Reading a nanobody interface with ArsR

The starting design is a 112-residue nanobody that sits against a largely helical patch of its target, the archaeal regulatory protein ArsR. All structures and effects on binding described here are inferred by computation, not observed.

Target sequence: MENASLDKIVRILTDNYAIKILAATNKEEKSAIQLSQELEVPIAACYRRLHMLEKAGLIDAYEKITPKGKKMRYYMSKIKRAHIKIEDNTLIVELLFSNGNKKKYNGKIVAG

Starting nanobody: EVQLVESGGGLVQAGGSLRLSCVASGITLSDQALAWYRQPPGNERDWVATIYKDDTDYADSVKGRFTVSRDNAKNTLYLQMNSLEPEDTATYYCWDYFAKIWGQGTLVTVSS

Numbering runs sequentially along each chain, without an antibody scheme, and replacements are always in the binder.

The binder's Ala33 in CDR1, Tyr52 in CDR2, and Tyr97 and Phe98 in CDR3 gather around target Tyr47. CDR2 also meets target Ile43 and Ala44, while framework residues rest against target Arg48 and His51. Binder Glu44, Asp57 and Lys100 form salt bridges with target Lys8, Arg49 and Glu54, respectively.

What happens with p.Asp31Ser, p.Thr56Val and p.Tyr97Ser together? This candidate is far inferior to the start by the score, and has no reliable pose. Binder Asp31 and Thr56 hardly engage the target, whereas Tyr97 lies against target Tyr47, Arg48 and His51, so losing its ring is the likeliest cause.

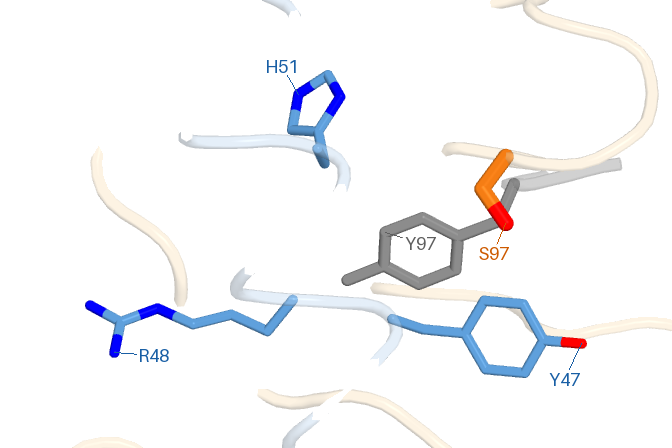
Here p.Tyr97Ser is laid onto the earlier pose, with the old side chain gray, the new one orange, and target Tyr47, Arg48 and His51 blue. Dashes in these pictures mark polar contacts in a single prediction; the text goes by what most predictions agree on, which may be fewer bonds.

Does lengthening an acid through p.Asp57Glu matter? It is predicted to be helpful, giving the best design so far. Aspartate pairs with target Arg49, while glutamate also reaches target Arg48 and rests on Ala45. The extra methylene probably places the charge better between the arginines.

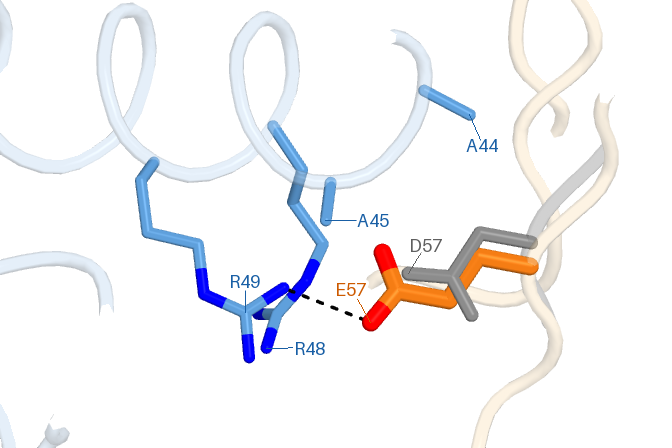
The replacement p.Asp57Glu beside target Ala44, Ala45, Arg48 and Arg49.

How do p.Ala33Val and p.Tyr97Arg fare on that design? They are predicted to be very harmful and are dropped. Both original residues touch target Tyr47. With no trustworthy new pose, crowding by valine and repulsion from target Arg48 remain conjectures.

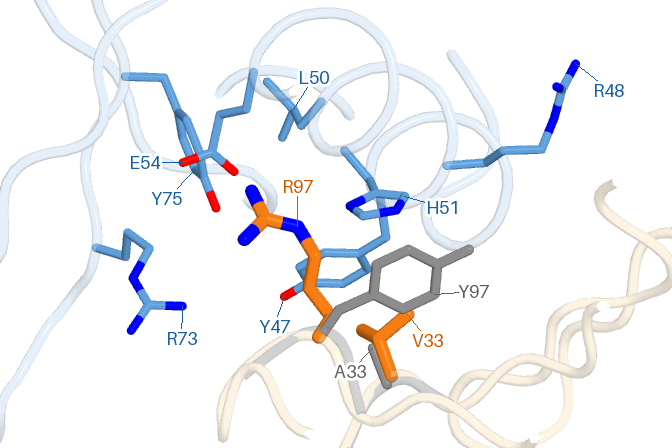
An overlay of p.Tyr97Arg and p.Ala33Val on the earlier pose, near target Tyr47, Arg48 and His51.

What about p.Tyr97Phe with p.Phe98Leu? The pair is predicted to be harmless, but offers no gain and is not kept. Both positions retain their packing and their backbone hydrogen bonds to target Arg73. Here the binder seems to need neither the hydroxyl at 97 nor a ring at 98.

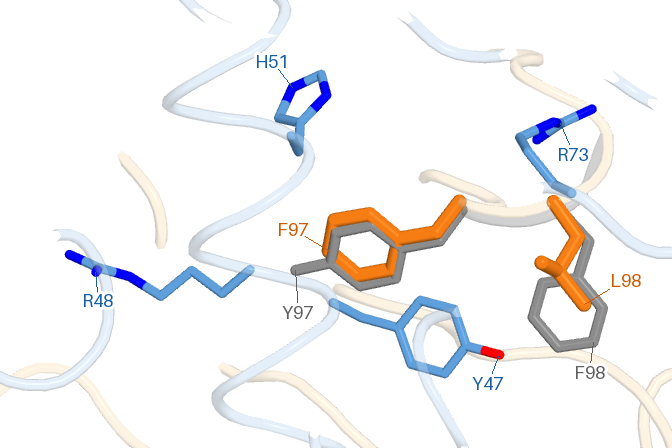
The replacements p.Tyr97Phe and p.Phe98Leu with target Tyr47, Arg48, His51 and Arg73.

And p.Tyr52Phe, p.Tyr97Arg and p.Phe98Tyr? By the score, the candidate is far inferior. The original rings all contact target Tyr47, and the new arrangement cannot be placed confidently. Arginine at binder position 97 is again a suspect, though never tested alone.

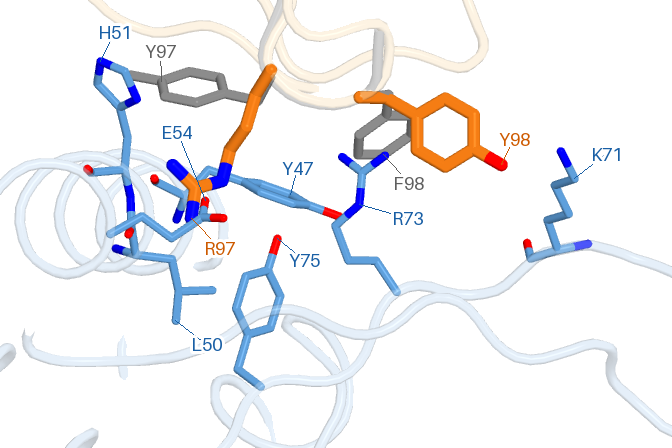
An overlay of p.Tyr97Arg and p.Phe98Tyr on the earlier pose, near target Tyr47, His51 and Arg73.

What follows from p.Asp55Ser and p.Lys100Arg? The result is superior by the score, and both are carried forward. Serine keeps aspartate's hydrogen bond to the target backbone at Ala44, but gives up the one at Ile43 and some packing. Arginine, like lysine, pairs with target Glu54 and lies against the like-charged target Arg73. These contacts do not explain the gain.

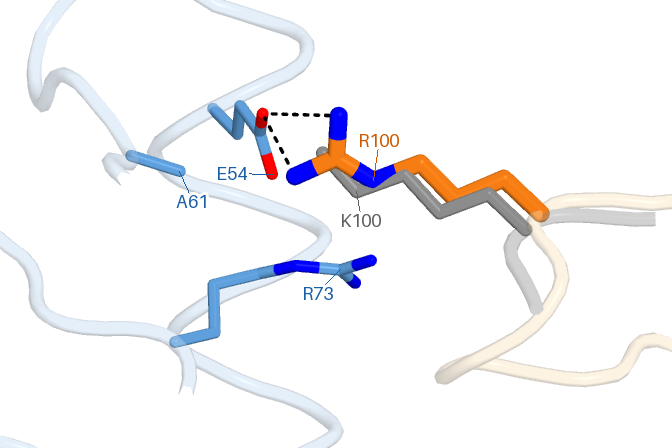
The replacement p.Lys100Arg beside target Glu54, Ala61 and Arg73.

How does the design take p.Thr50Ala, p.Tyr52Phe and p.Phe98Ala? This trimming is predicted to be very harmful. Binder Phe52 packs as tyrosine does, but Ala50 only grazes target Ala44, and binder Ala98 leaves target Tyr47 while keeping its backbone bond. Reduced packing is a plausible explanation.

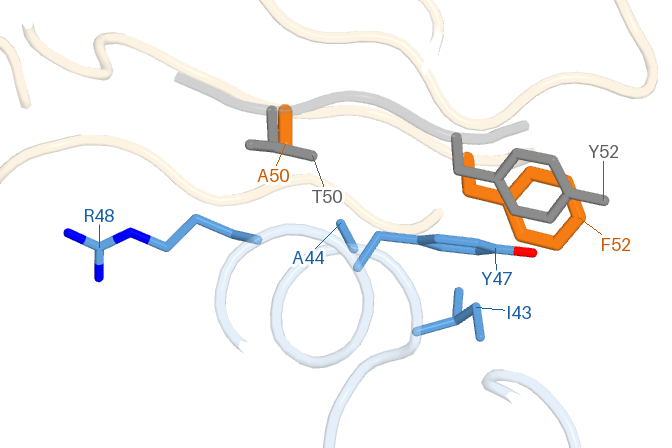
The replacements p.Tyr52Phe and p.Thr50Ala with target Ile43, Ala44 and Tyr47.

What do p.Ala33Ile, p.Phe98Ile and p.Arg100Lys do? They leave the design far inferior by the score. Lysine keeps the salt bridge, and binder Ile33 adds contact with target Ile43 and Ala44. However, binder position 98 loses its backbone bond, Ser55 its hydrogen bond, and Thr50 and Tyr52 some packing. Bulk at 33 may push its neighbors out of place.

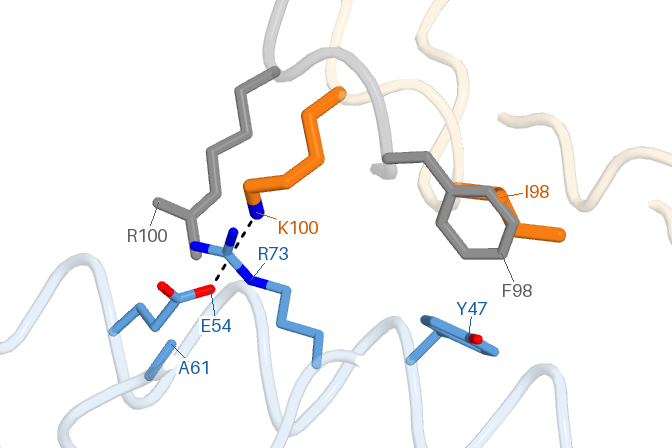
The replacements p.Arg100Lys and p.Phe98Ile with target Tyr47, Glu54 and Arg73.

Where do p.Ser55Gly and p.Phe98Leu lead? They are predicted to be strongly harmful, and no dependable pose emerges. Leucine is tolerated against target Tyr47 in an earlier candidate, so suspicion falls on glycine, which adds flexibility and has no hydroxyl to bond with target Ala44.

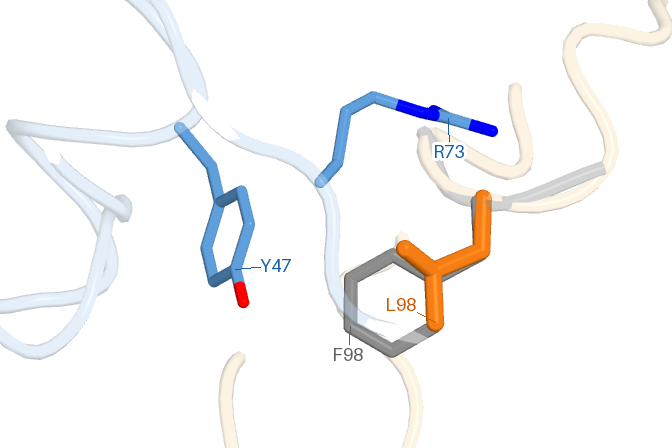
An overlay of p.Phe98Leu on the earlier pose, beside target Tyr47 and Arg73.

What of p.Ala33Leu, p.Ser55Tyr and p.Tyr97Ser? The combination is far inferior by the score, and its placement is uncertain. It enlarges small residues facing target Tyr47 and Ala44 while removing a central ring, and any of these changes could be responsible.

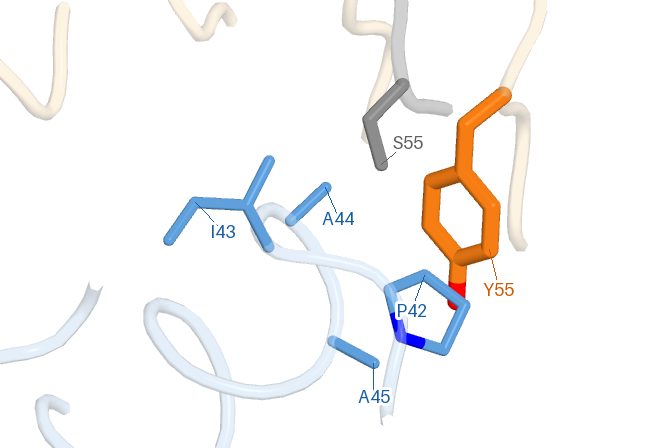
The replacement p.Ser55Tyr near target Pro42, Ile43, Ala44 and Ala45.

Does p.Ala99Val change anything? It is about level by the score and is not adopted. Although this position lies in CDR3, neither side chain makes steady contact with the target.

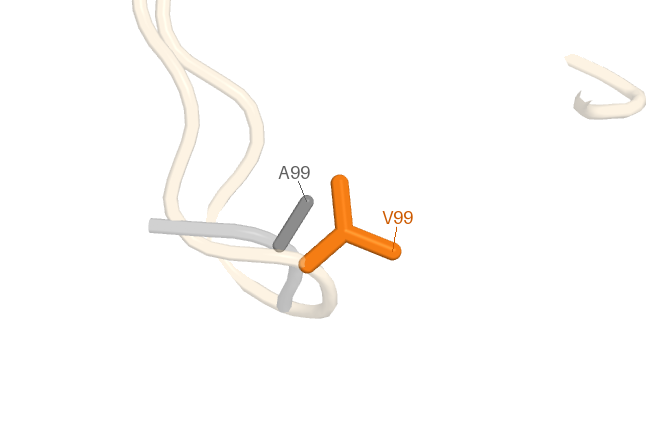
The replacement p.Ala99Val, with no target residue close enough to draw.

How do p.Thr28Ser, p.Ser30Ile and p.Phe98Gln compare? Together they are predicted to be helpful, making this the best design so far. Binder positions 28 and 30 have no steady target contact before or after. Glutamine preserves the packing on target Tyr47 and the backbone bond to target Arg73, and adds a hydrogen bond to that tyrosine. This may explain the gain, although no candidate isolates it.

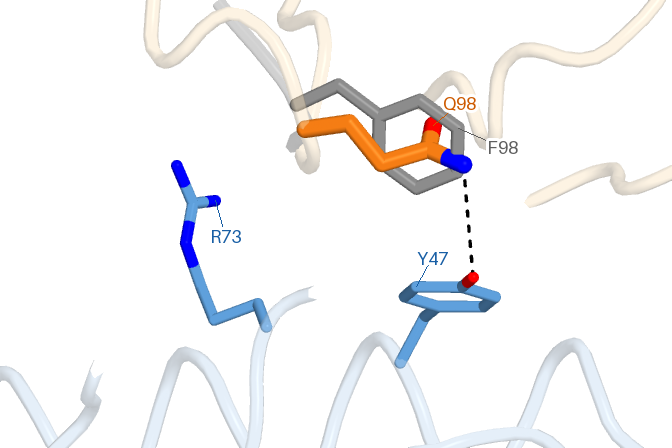
The replacement p.Phe98Gln beside target Tyr47 and Arg73.

What if p.Tyr52Phe and p.Ser55Thr are added? The score marks this candidate as far inferior. Binder Phe52 trades target Tyr47 for Ala44, threonine loses serine's hydrogen bond, and binder Tyr97 no longer bonds to target Arg73. Even conservative replacements can apparently shift the fit.

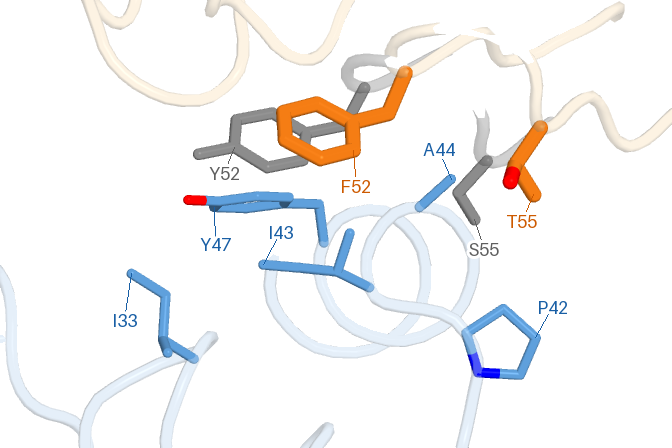
The replacements p.Tyr52Phe and p.Ser55Thr with target Pro42, Ile43, Ala44 and Tyr47.

What comes of p.Tyr52Phe, p.Tyr97Trp and p.Arg100Ser? They are predicted to be very harmful, leaving no credible pose. Serine cannot replace the salt bridge to target Glu54, and tryptophan may be too large for the site, but their separate effects are unknown.

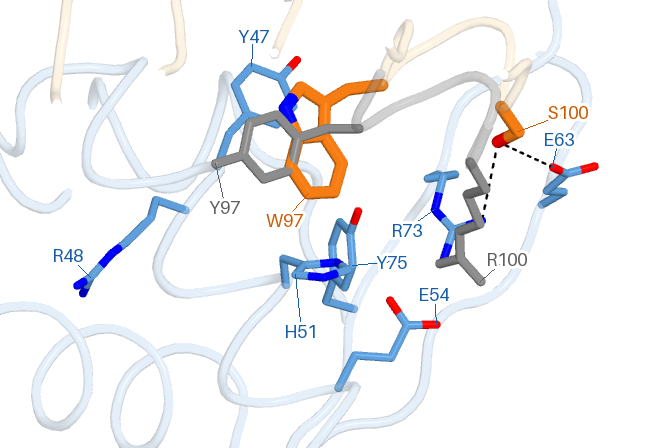
The replacements p.Tyr97Trp and p.Arg100Ser with target Tyr47, His51, Glu54 and Arg73.

How about p.Ala33Ser, p.Glu57Lys and p.Tyr97Phe? This set is far inferior by the score, with its pose unresolved. Phenylalanine at 97 is tolerated earlier, so the charge reversal facing target Arg49 is a likelier cause. A polar serine against target Tyr47 may also contribute.

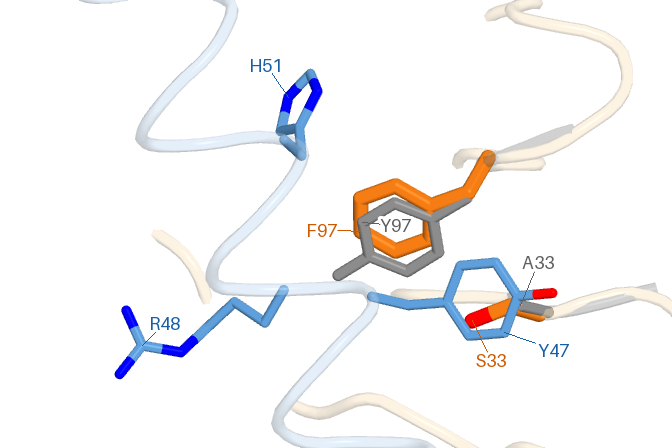
An overlay of p.Tyr97Phe and p.Ala33Ser on the earlier pose, near target Tyr47, Arg48 and His51.

What is the effect of p.Tyr52Asn with p.Arg100Pro? It is predicted to be severely harmful. Asparagine touches target Ala44 instead of Ile43 and Tyr47, and proline forfeits the bridge to target Glu54. Binder Ser55 and Tyr97 lose hydrogen bonds, and Glu57 loses packing. New contacts from binder Arg45 and Trp102 to target Lys55 and His51 apparently cannot compensate.

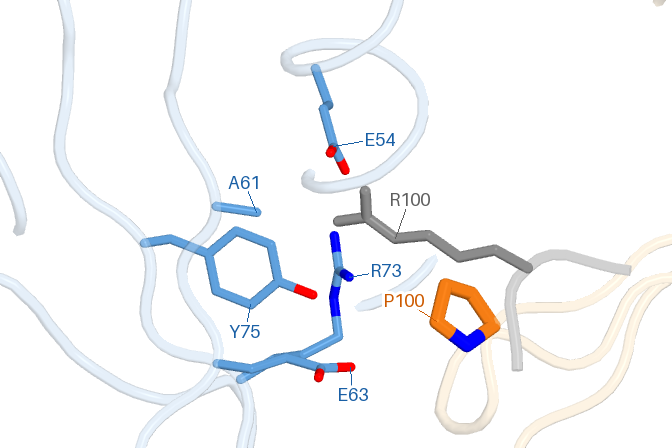
The replacement p.Arg100Pro near target Glu54, Arg73 and Tyr75.

Does the charge added by p.Thr56Arg matter? It is predicted to be harmless, without benefit, so threonine stays. Either residue merely brushes target Ala44.

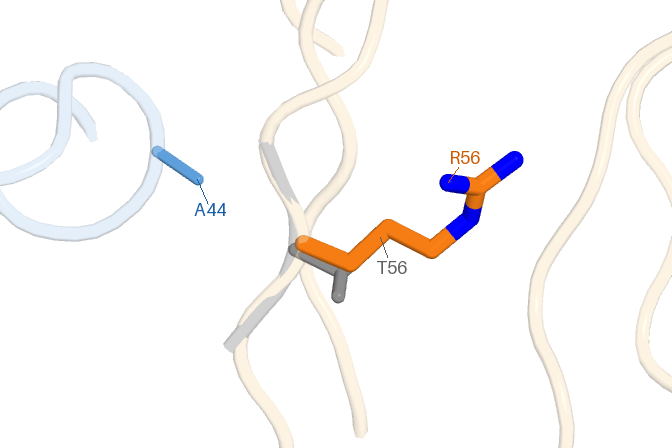
The replacement p.Thr56Arg beside target Ala44.

What does p.Tyr52Asp do alone? The candidate is far inferior by the score. Aspartate still touches target Ile43 but exchanges Tyr47 for Ala44, and binder Tyr97 loses its backbone bond to target Arg73. This suggests that binder Tyr52 helps seat CDR3 as well as its own loop.

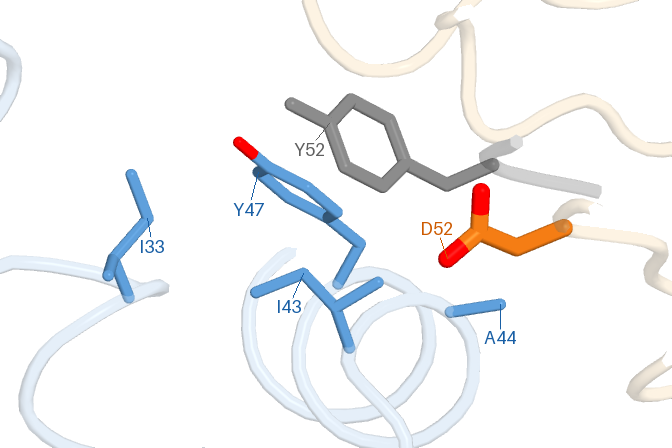
The replacement p.Tyr52Asp with target Ile33, Ile43, Ala44 and Tyr47.

How do p.Ser55Val and p.Gln98Arg fare? The pair is predicted to be very harmful. Both residues still pack against the target, but the hydrogen bonds to target Ala44 and Tyr47 disappear, suggesting that filling the space is not enough.

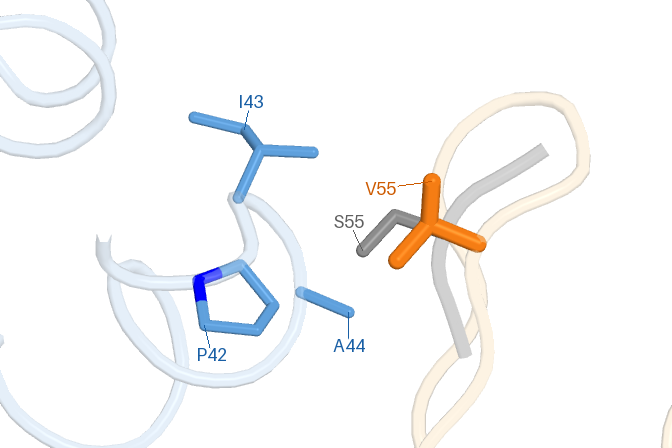
The replacement p.Ser55Val near target Pro42, Ile43 and Ala44.

The best design overall carries p.Thr28Ser, p.Ser30Ile, p.Asp55Ser, p.Asp57Glu, p.Phe98Gln and p.Lys100Arg. It is far superior to the start by the score, and its interface is predicted with confidence.

Final nanobody: EVQLVESGGGLVQAGGSLRLSCVASGISLIDQALAWYRQPPGNERDWVATIYKDSTEYADSVKGRFTVSRDNAKNTLYLQMNSLEPEDTATYYCWDYQARIWGQGTLVTVSS

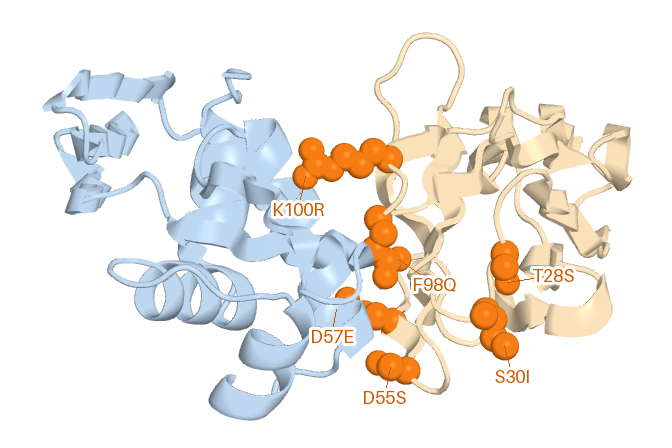
The final complex, with the target pale blue, the binder pale orange, and side chains that differ from the start as orange spheres.

For this target, the predictions favor a binder that surrounds target Tyr47 with a small alanine at 33, tyrosine at 52, tyrosine or perhaps phenylalanine at 97, and a residue at 98 that packs and, like glutamine, can hydrogen bond. Around that center, they favor binder Thr50 and Ser55 against target Ala44, glutamate at 57 facing target Arg49, and a positive side chain at 100 facing target Glu54. The binder's contacting Tyr37, Glu44, Trp47 and Trp95 are never varied, while positions 56 and 99 tolerate the replacements tried.

The clearest thing to avoid is aspartate in place of binder Tyr52, and every other candidate altering that tyrosine also fares poorly. On evidence from combined replacements, the predictions also disfavor bulk at 33, glycine or branched and bulky residues at 55, a positive charge at 57, and losing the ring at 97 or the charge at 100.